# Reshaping a minibinder against a Nocardioides acetyltransferase

The surface this binder covers is one face of a helix and the loops beside it, a mix of nonpolar side chains, charged groups and exposed backbone. It belongs to a GNAT family acetyltransferase from Nocardioides, and the binder is a helical protein of 63 residues. However plausible they look, all structures and binding effects here are computed predictions, not measurements.

Target sequence: MPPPPDPAPDPAPVLRLVRVGYGHPDAVRLVEEVQQEYVLRYGSPDVTPLDPLMFEPPTGSFFVGYRDAPDGTADAVATGAWRRVDLPVLGVTRTAELKRMYVSPRAQRAGHARTMLAALEADAAAYGAEAMVLETGVRQPEAIALYRSVGYVAVPDFGHYAGDALSRCYGRLLDPALAAAAPEGSRTA

Starting binder: MSAESRREEAEEERRLFDRFVERYSAEIRGYSKDDLERLLRVFSLTLSIEGSEGERRIERLIE

A model of the two together, with the target as the first chain:
Amino acid sequence: MPPPPDPAPDPAPVLRLVRVGYGHPDAVRLVEEVQQEYVLRYGSPDVTPLDPLMFEPPTGSFFVGYRDAPDGTADAVATGAWRRVDLPVLGVTRTAELKRMYVSPRAQRAGHARTMLAALEADAAAYGAEAMVLETGVRQPEAIALYRSVGYVAVPDFGHYAGDALSRCYGRLLDPALAAAAPEGSRTA
Amino acid sequence: MSAESRREEAEEERRLFDRFVERYSAEIRGYSKDDLERLLRVFSLTLSIEGSEGERRIERLIE
Repeated sequence: MPPPPDPAPDPAPVLRLVRVGYGHPDAVRLVEEVQQEYVLRYGSPDVTPLDPLMFEPPTGSFFVGYRDAPDGTADAVATGAWRRVDLPVLGVTRTAELKRMYVSPRAQRAGHARTMLAALEADAAAYGAEAMVLETGVRQPEAIALYRSVGYVAVPDFGHYAGDALSRCYGRLLDPALAAAAPEGSRTA
Repeated sequence: MSAESRREEAEEERRLFDRFVERYSAEIRGYSKDDLERLLRVFSLTLSIEGSEGERRIERLIE
């Protein structure tokens, strides 16, 4: 009688979110990985000009997501950020833009993008944002599916790629109650 | 785009870079060589500052 099959794979590890400065070496490493993914997927890096300090509280935040191993080591596998843009959208004016969403290929298909998105929404709401907006390319169908699944809707084009046929913009109103779910450190005011 | 407008944009990009280096100088002093090279690559793409110029600016600002 053959031995029983191996048990199902371990459940996806919990993603531990840490707000960091954009100059944190784990943040820089992951941002550079994103540029390499852009080259592989789109044939060019993301050339959107950005103020590197825009992801500083209270007008922004940058997070790194870690997977902790049982031996105490931590693997930085995800990023996400928001910044104030205050574009009028969906009937409100205090708006944040989602930026730098990334999950390393080694950690994909574990719900980490959804986890990061929820934390960014809560963090932005804790800083007074009434809506989250984003721009994404039509060649990112997994990202578009995620945003639609949590209630993002199409909004007028904005930003660097406004008017580009390969660009789409989405937005979602943020319930003020989300502030209570914000990551550690967001509730100090 | 006029030559004046290109010059103004380049000046703003250098100001943003220098502010970043000043803000994160403690972290940057602790960078490995690989970390520094990654930072310079990111900035060449986001602020259009050539890596060798970025390296010279970091050396000047952190020295």

Each step makes replacements in the current lead, the best design so far. Residues belong to the binder unless marked as the target's.

## Step 1: T46Y+L47Y+S48D

Does T46Y+L47Y+S48D improve or worsen predicted binding?

It improves it, and this variant becomes the current lead. Thr46 and Leu47 only grazed the target. Tyr46, ending the second helix, packs against target Val31, Val47 and Arg100 and hydrogen-bonds to target Gln35. In the following loop, Tyr47 covers target Pro49, Leu50 and Pro52 and bonds to the target's Leu50 backbone. Asp48, like the serine before it, makes no lasting contact, so the rings are the likelier contributors.

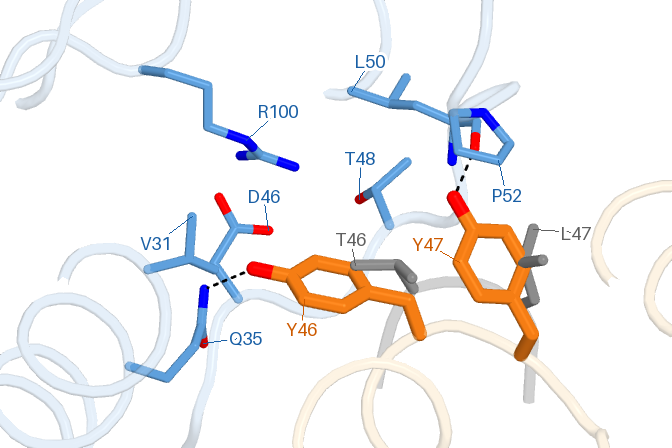
T46Y+L47Y, with old side chains gray, new ones orange, and target residues including Gln35, Leu50 and Pro52 blue. Each close-up shows one of several predicted models, with close polar atoms joined by dashes; only those that persist from model to model count as bonds in the text.

## Step 2: Y46N

True or false: with Y46N, the binder is predicted to bind less well than the current lead.

False; it is predicted to bind about as well. Asn46 gives up the ring's packing but keeps the hydrogen bond to target Gln35 and adds bonds to the backbone of target Asp46 and Thr48. The exchange appears to be even, and the lead keeps Tyr46.

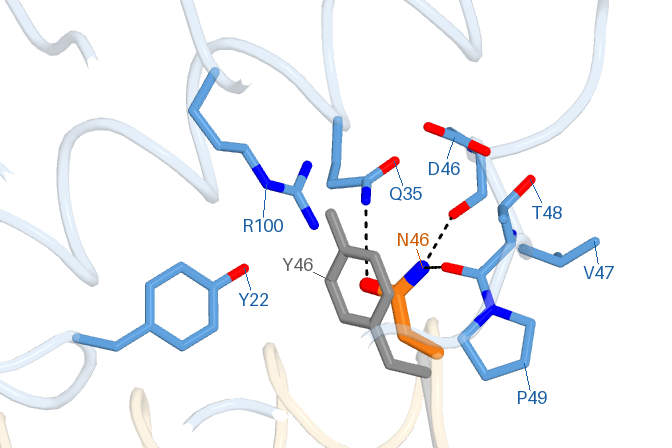
Y46N beside target Gln35, Asp46 and Thr48.

## Step 3: L16A+Y24L+Y31M+F43L

What is the effect of L16A+Y24L+Y31M+F43L on predicted affinity?

Predicted affinity falls sharply, and no reliable bound arrangement emerges. In the lead, Leu16 rests on target Asp51, Tyr24 and Tyr31 hydrogen-bond to target Glu56 and Gly23 respectively, and Phe43 meets target Tyr22 and Pro52. Removing three rings and shortening a leucine probably strips away too much support.

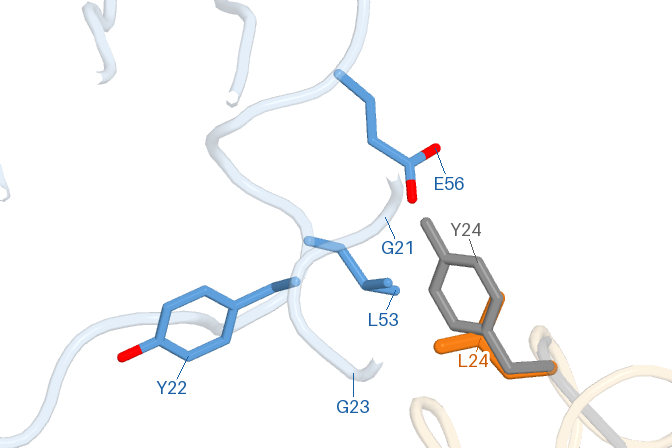
Y24L, overlaid on the earlier design's pose, near target Gly21, Leu53 and Glu56.

## Step 4: E13S+R23S+L39I

Which better describes the modelled E13S+R23S+L39I variant: stronger than the current lead, or weaker?

A much weaker binder, by prediction. On the first helix, Ser23 still touches target Leu53 but cannot replace arginine's salt bridge to target Glu56. Ser13 has no stable contact, Ile39 gains packing on target Val28, and Tyr47 loses some of its own. The missing charge pair is a plausible cause, though it is not isolated.

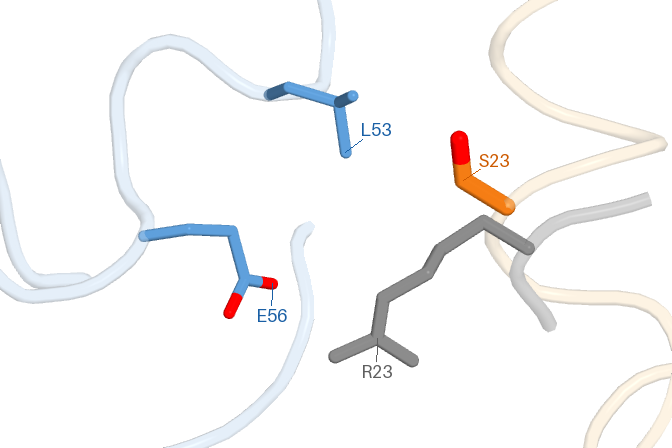
R23S beside target Leu53 and Glu56.

## Step 5: Y47L

Does Y47L raise predicted binding?

It doesn't; predicted binding drops steeply. Leu47 merely brushes target Leu50, losing tyrosine's backbone hydrogen bond and its packing on target Pro49 and Pro52. Neighbouring Tyr46 also shifts from target Val47 to target Leu50. In this lead, Tyr47 seems to anchor the binder's loop.

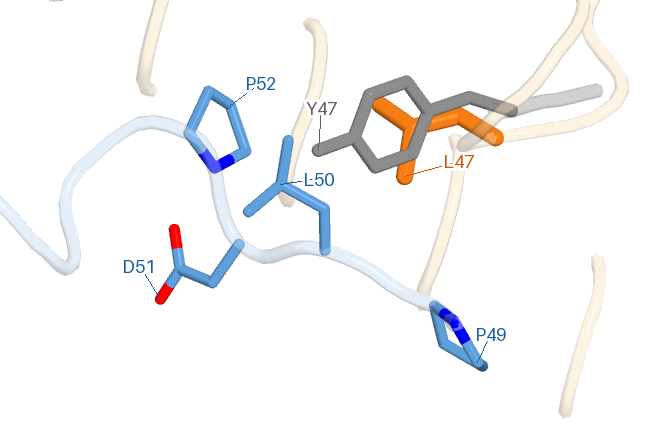
Y47L against target Pro49, Leu50 and Pro52.

## Step 6: Y31H

Can you tell whether Y31H improves or worsens computed binding?

It worsens computed binding greatly. Tyr31, in the loop between the first two helices, lies on target Pro25 and bonds to the target's Gly23 backbone. Histidine is shorter and more polar and may fit poorly, but the variant cannot be placed dependably enough to tell.

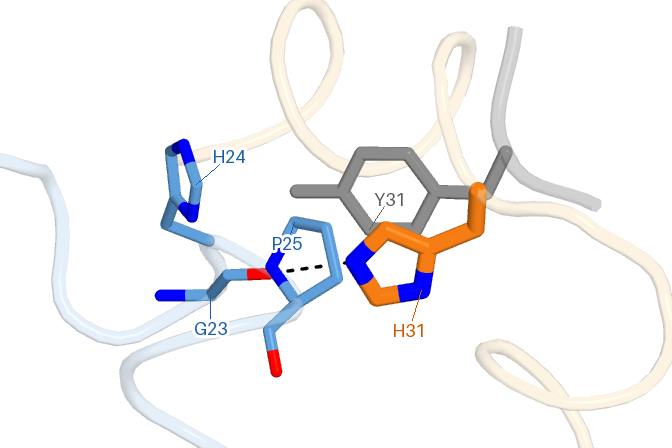
Y31H near target Gly23, His24 and Pro25.

## Step 7: Y24F+V42L+Y46F+Y47F

True or false: Y24F+V42L+Y46F+Y47F is expected to bind less well than the current lead.

True; it is expected to bind far less well. Without hydroxyls, the rings at 24, 46 and 47 lose their hydrogen bonds to target Glu56, Gln35 and Leu50, although much of their packing survives. Leu42 also loses valine's contact with target Glu32. This suggests that the polar bonds matter, but the bulkier leucine may share the blame.

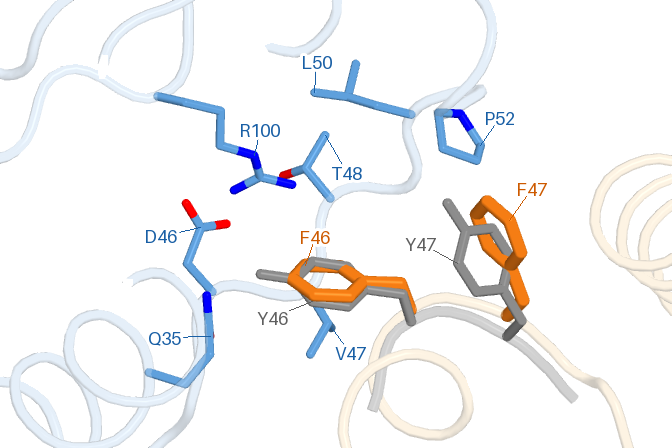
Y46F+Y47F among target Gln35, Val47, Leu50 and Pro52.

## Step 8: R19I+R23Y+R38D

How does R19I+R23Y+R38D affect modelled affinity?

Modelled affinity decreases greatly. Arg23 and Arg38 formed salt bridges with target Glu56 and Glu32 respectively. Tyr23 offers only packing, while Asp38, on the second helix, hardly reaches the target and carries the same charge as its Glu32. Ile19 largely withdraws from target Leu53. Lost charge complementarity probably contributes.

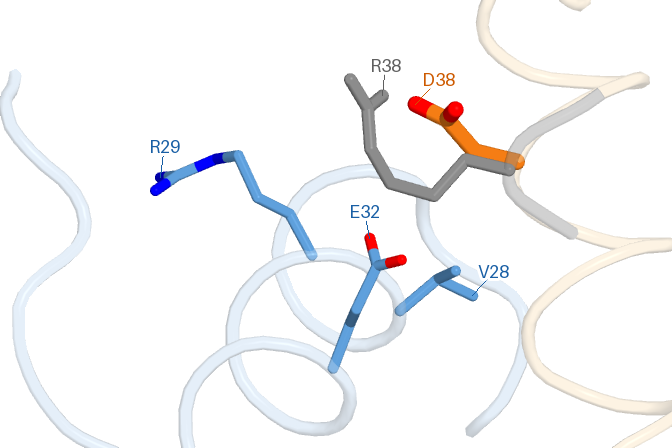
R38D opposite target Val28, Arg29 and Glu32.

## Step 9: L16S+R38Y+R41Y

Is L16S+R38Y+R41Y predicted to give a stronger binder or a weaker one?

A far weaker one is predicted, with no trustworthy placement on the target. Arg38 and Arg41 both paired with target Glu32, and neutral tyrosines cannot form those salt bridges. Ser16 also offers less surface than the leucine that met target Asp51. Either loss could matter.

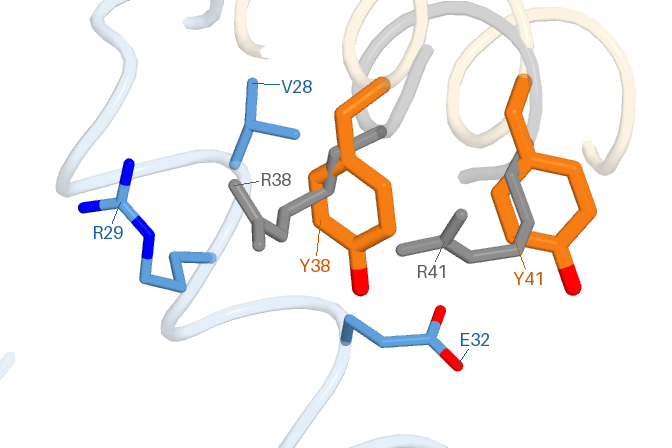
R38Y+R41Y with target Val28, Arg29 and Glu32.

## Step 10: R23K+V42E+Y46K

Does R23K+V42E+Y46K raise computed binding?

No, it lowers computed binding substantially. Lys23 preserves the bridge to target Glu56. Lys46 pairs with target Asp46 and bonds to nearby backbone, but approaches the positive target Arg100. Glu42 puts a charge where valine nestled against target Val28 and Val31. Repulsion and lost nonpolar packing may outweigh the new bonds.

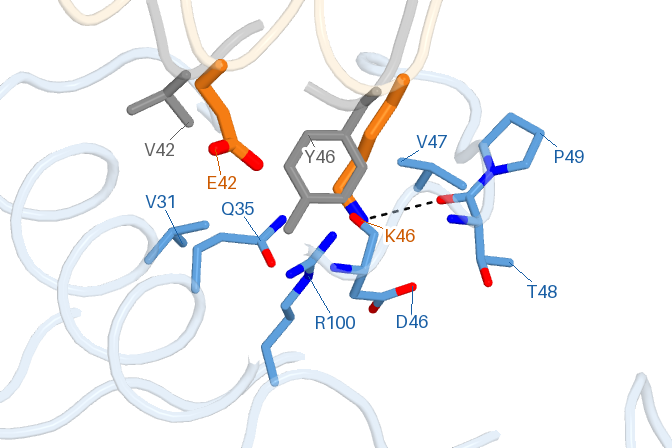
V42E+Y46K near target Val31, Asp46 and Arg100.

## Step 11: E13G+F20S+L45M+Y47W

Does E13G+F20S+L45M+Y47W improve or worsen modelled binding?

It worsens it considerably in the model. On the first helix, Ser20 gains a hydrogen bond to target Glu56 but abandons phenylalanine's packing on target Gly23, Pro52 and Leu53. Trp47 lacks tyrosine's backbone bond, while Met45 still meets target Gln35. The lost contacts probably hurt, and Gly13 may also loosen its helix.

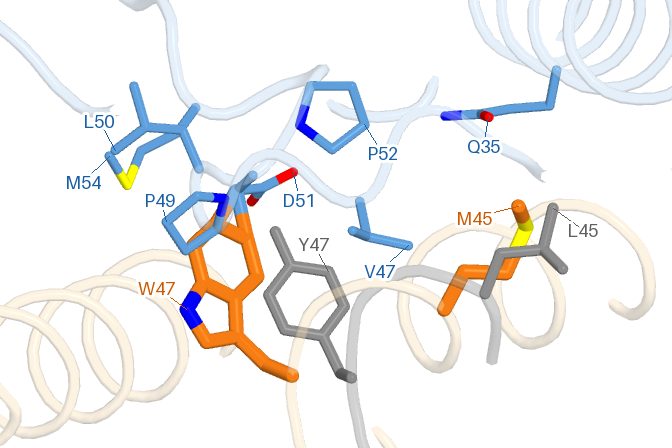
L45M+Y47W beside target Gln35, Leu50 and Asp51.

## Step 12: L45I+Y46N+I49V+E59R

True or false: with L45I+Y46N+I49V+E59R, predicted binding falls below that of the current lead.

False; predicted binding is better, and all four replacements carry forward. Ile45 keeps leucine's contact with target Gln35 and adds target Pro45 and Val47. Asn46 exchanges ring packing for bonds to the backbone of target Asp46, Val47 and Thr48. Since Y46N alone was neutral, the gain seems to need its companions. Ile45 is the natural candidate, as Val49 and Arg59 make no persistent target contact, though indirect effects remain possible.

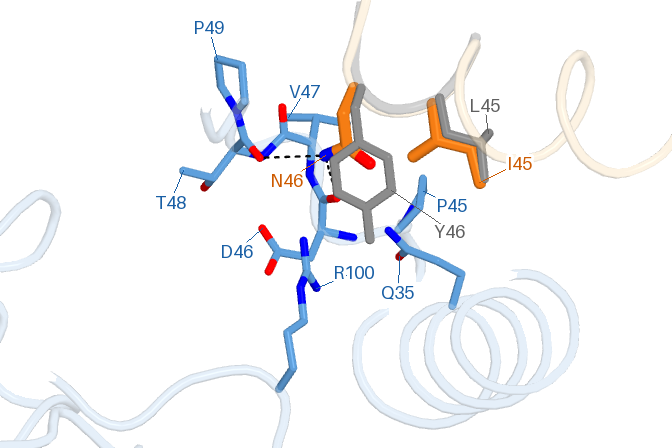
L45I+Y46N alongside target Gln35, Pro45, Asp46, Val47 and Thr48.

## Step 13: Y31F

What does Y31F do to expected affinity?

Expected affinity decreases. Phe31 stays on target Pro25 but loses both the hydrogen bond and the packing at target Gly23. Only the hydroxyl has been removed, and histidine also fared poorly, so this site appears to prefer tyrosine's full length and polar tip.

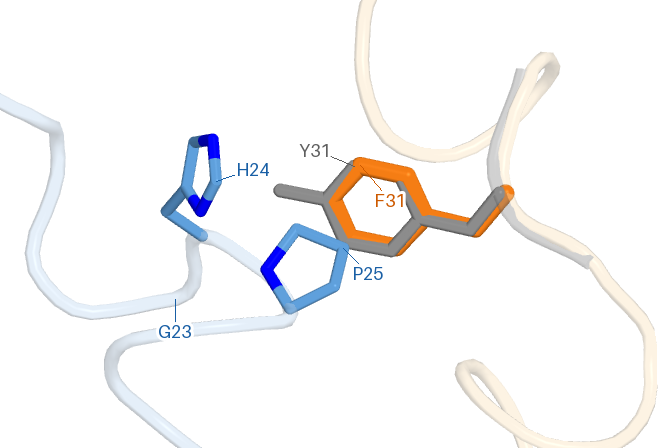
Y31F beside target Gly23 and Pro25.

## Step 14: F20H+Y24D+L39M

Which describes F20H+Y24D+L39M in the model: a stronger binder or a weaker one?

It is modelled as much weaker. Of phenylalanine's partners, His20 retains only target Leu53. Asp24 loses tyrosine's hold on target Gly21, Leu53 and Glu56, and Met39 remains marginal. Smaller polar groups probably cover this patch poorly, and an acid is ill matched to the target's glutamate.

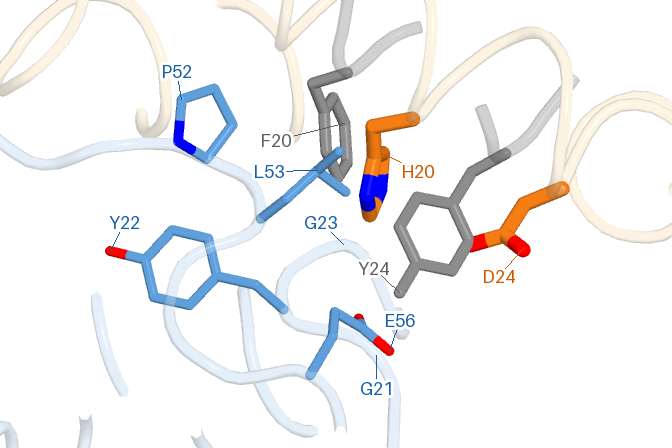
F20H+Y24D facing target Gly21, Pro52, Leu53 and Glu56.

## Step 15: Y47L

Does Y47L raise the predicted binding of the current lead?

It does; predicted binding rises, and this variant takes the lead. Leu47 gives up tyrosine's backbone bond but now packs on target Pro52, while Asn46 gains contact with target Leu50. The same replacement was very costly beside Tyr46, so the changed neighbours may let leucine settle differently. Other bonds disappear too, including that from Tyr31 to target Gly23, and the contacts do not fully explain the gain.

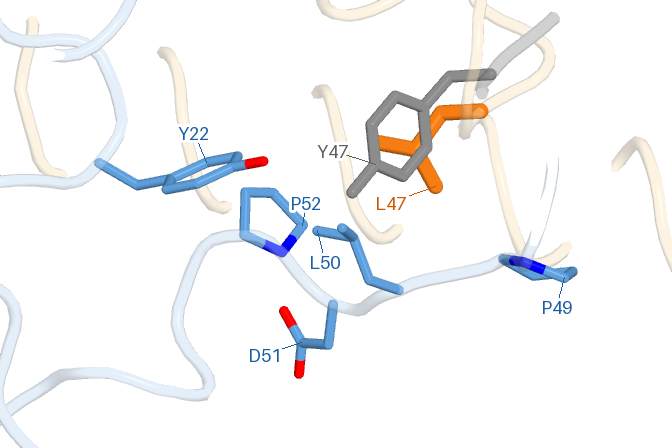
Y47L near target Tyr22, Leu50 and Pro52.

## Step 16: I45L+N46T+E55R

Can you tell whether I45L+N46T+E55R improves or worsens predicted binding?

It worsens predicted binding severely. Thr46 makes no lasting contact, forfeiting asparagine's bonds to the backbone of target Asp46 and Thr48. Leu45 keeps only target Pro45, and position 55, on the third helix, stays out of the interface. The damage most likely lies at 45 and 46.

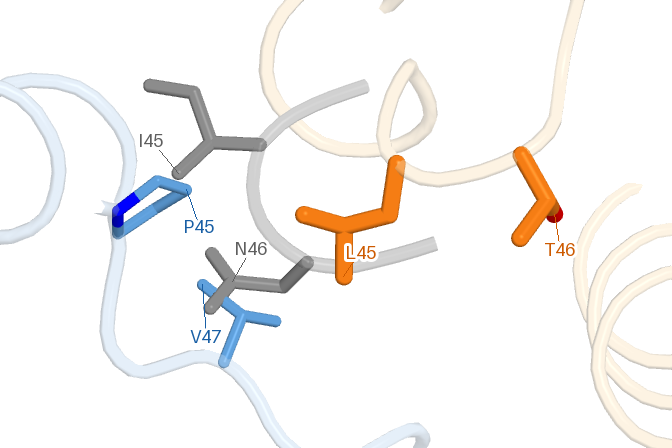
I45L+N46T near target Pro45 and Val47, with the old binder overlaid on the new pose.

## The resulting design

The best design comes from step 15 and is predicted to bind far better than the start. It carries L45I+T46N+S48D+I49V+E59R, with position 47 back at its original leucine.

Final sequence: MSAESRREEAEEERRLFDRFVERYSAEIRGYSKDDLERLLRVFSINLDVEGSEGERRIRRLIE

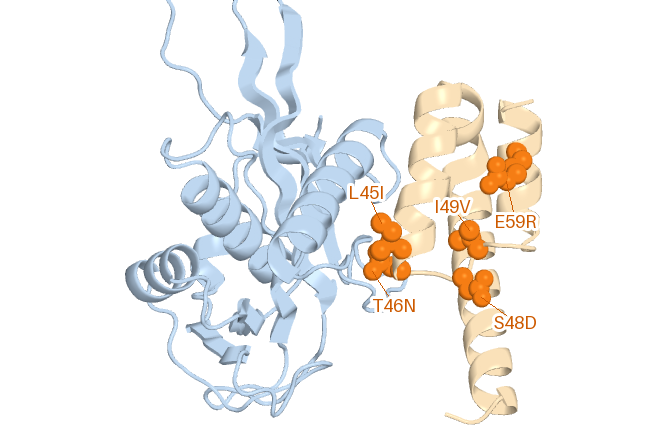
The final complex, with the target pale blue, the binder pale orange, and side chains that differ from the start as orange spheres.

## What this target wants

The predictions favor aromatic side chains over the target's loops around its Gly23, Pro25 and Pro52, supplied by binder Phe20, Tyr24, Tyr31 and Phe43. Of these, only Tyr31 is tested alone. They also favor positive charge at 23 facing target Glu56, arginines at 38 and 41 facing target Glu32, and a compact nonpolar Val42 against the target's helix.

Positions 45 to 47 are best chosen together. The favored combination has branched Ile45 for packing, Asn46 for bonding to exposed target backbone, and Leu47 on target Pro52, whereas the earlier lead with Tyr46 prefers tyrosine at 47.

The changes to avoid, judging mostly from combined replacements, are shrinking the rings at 20, 24, 31 and 43, dropping the hydroxyls at 24 and 31, removing the salt bridges, and placing acids at 24, 38 or 42.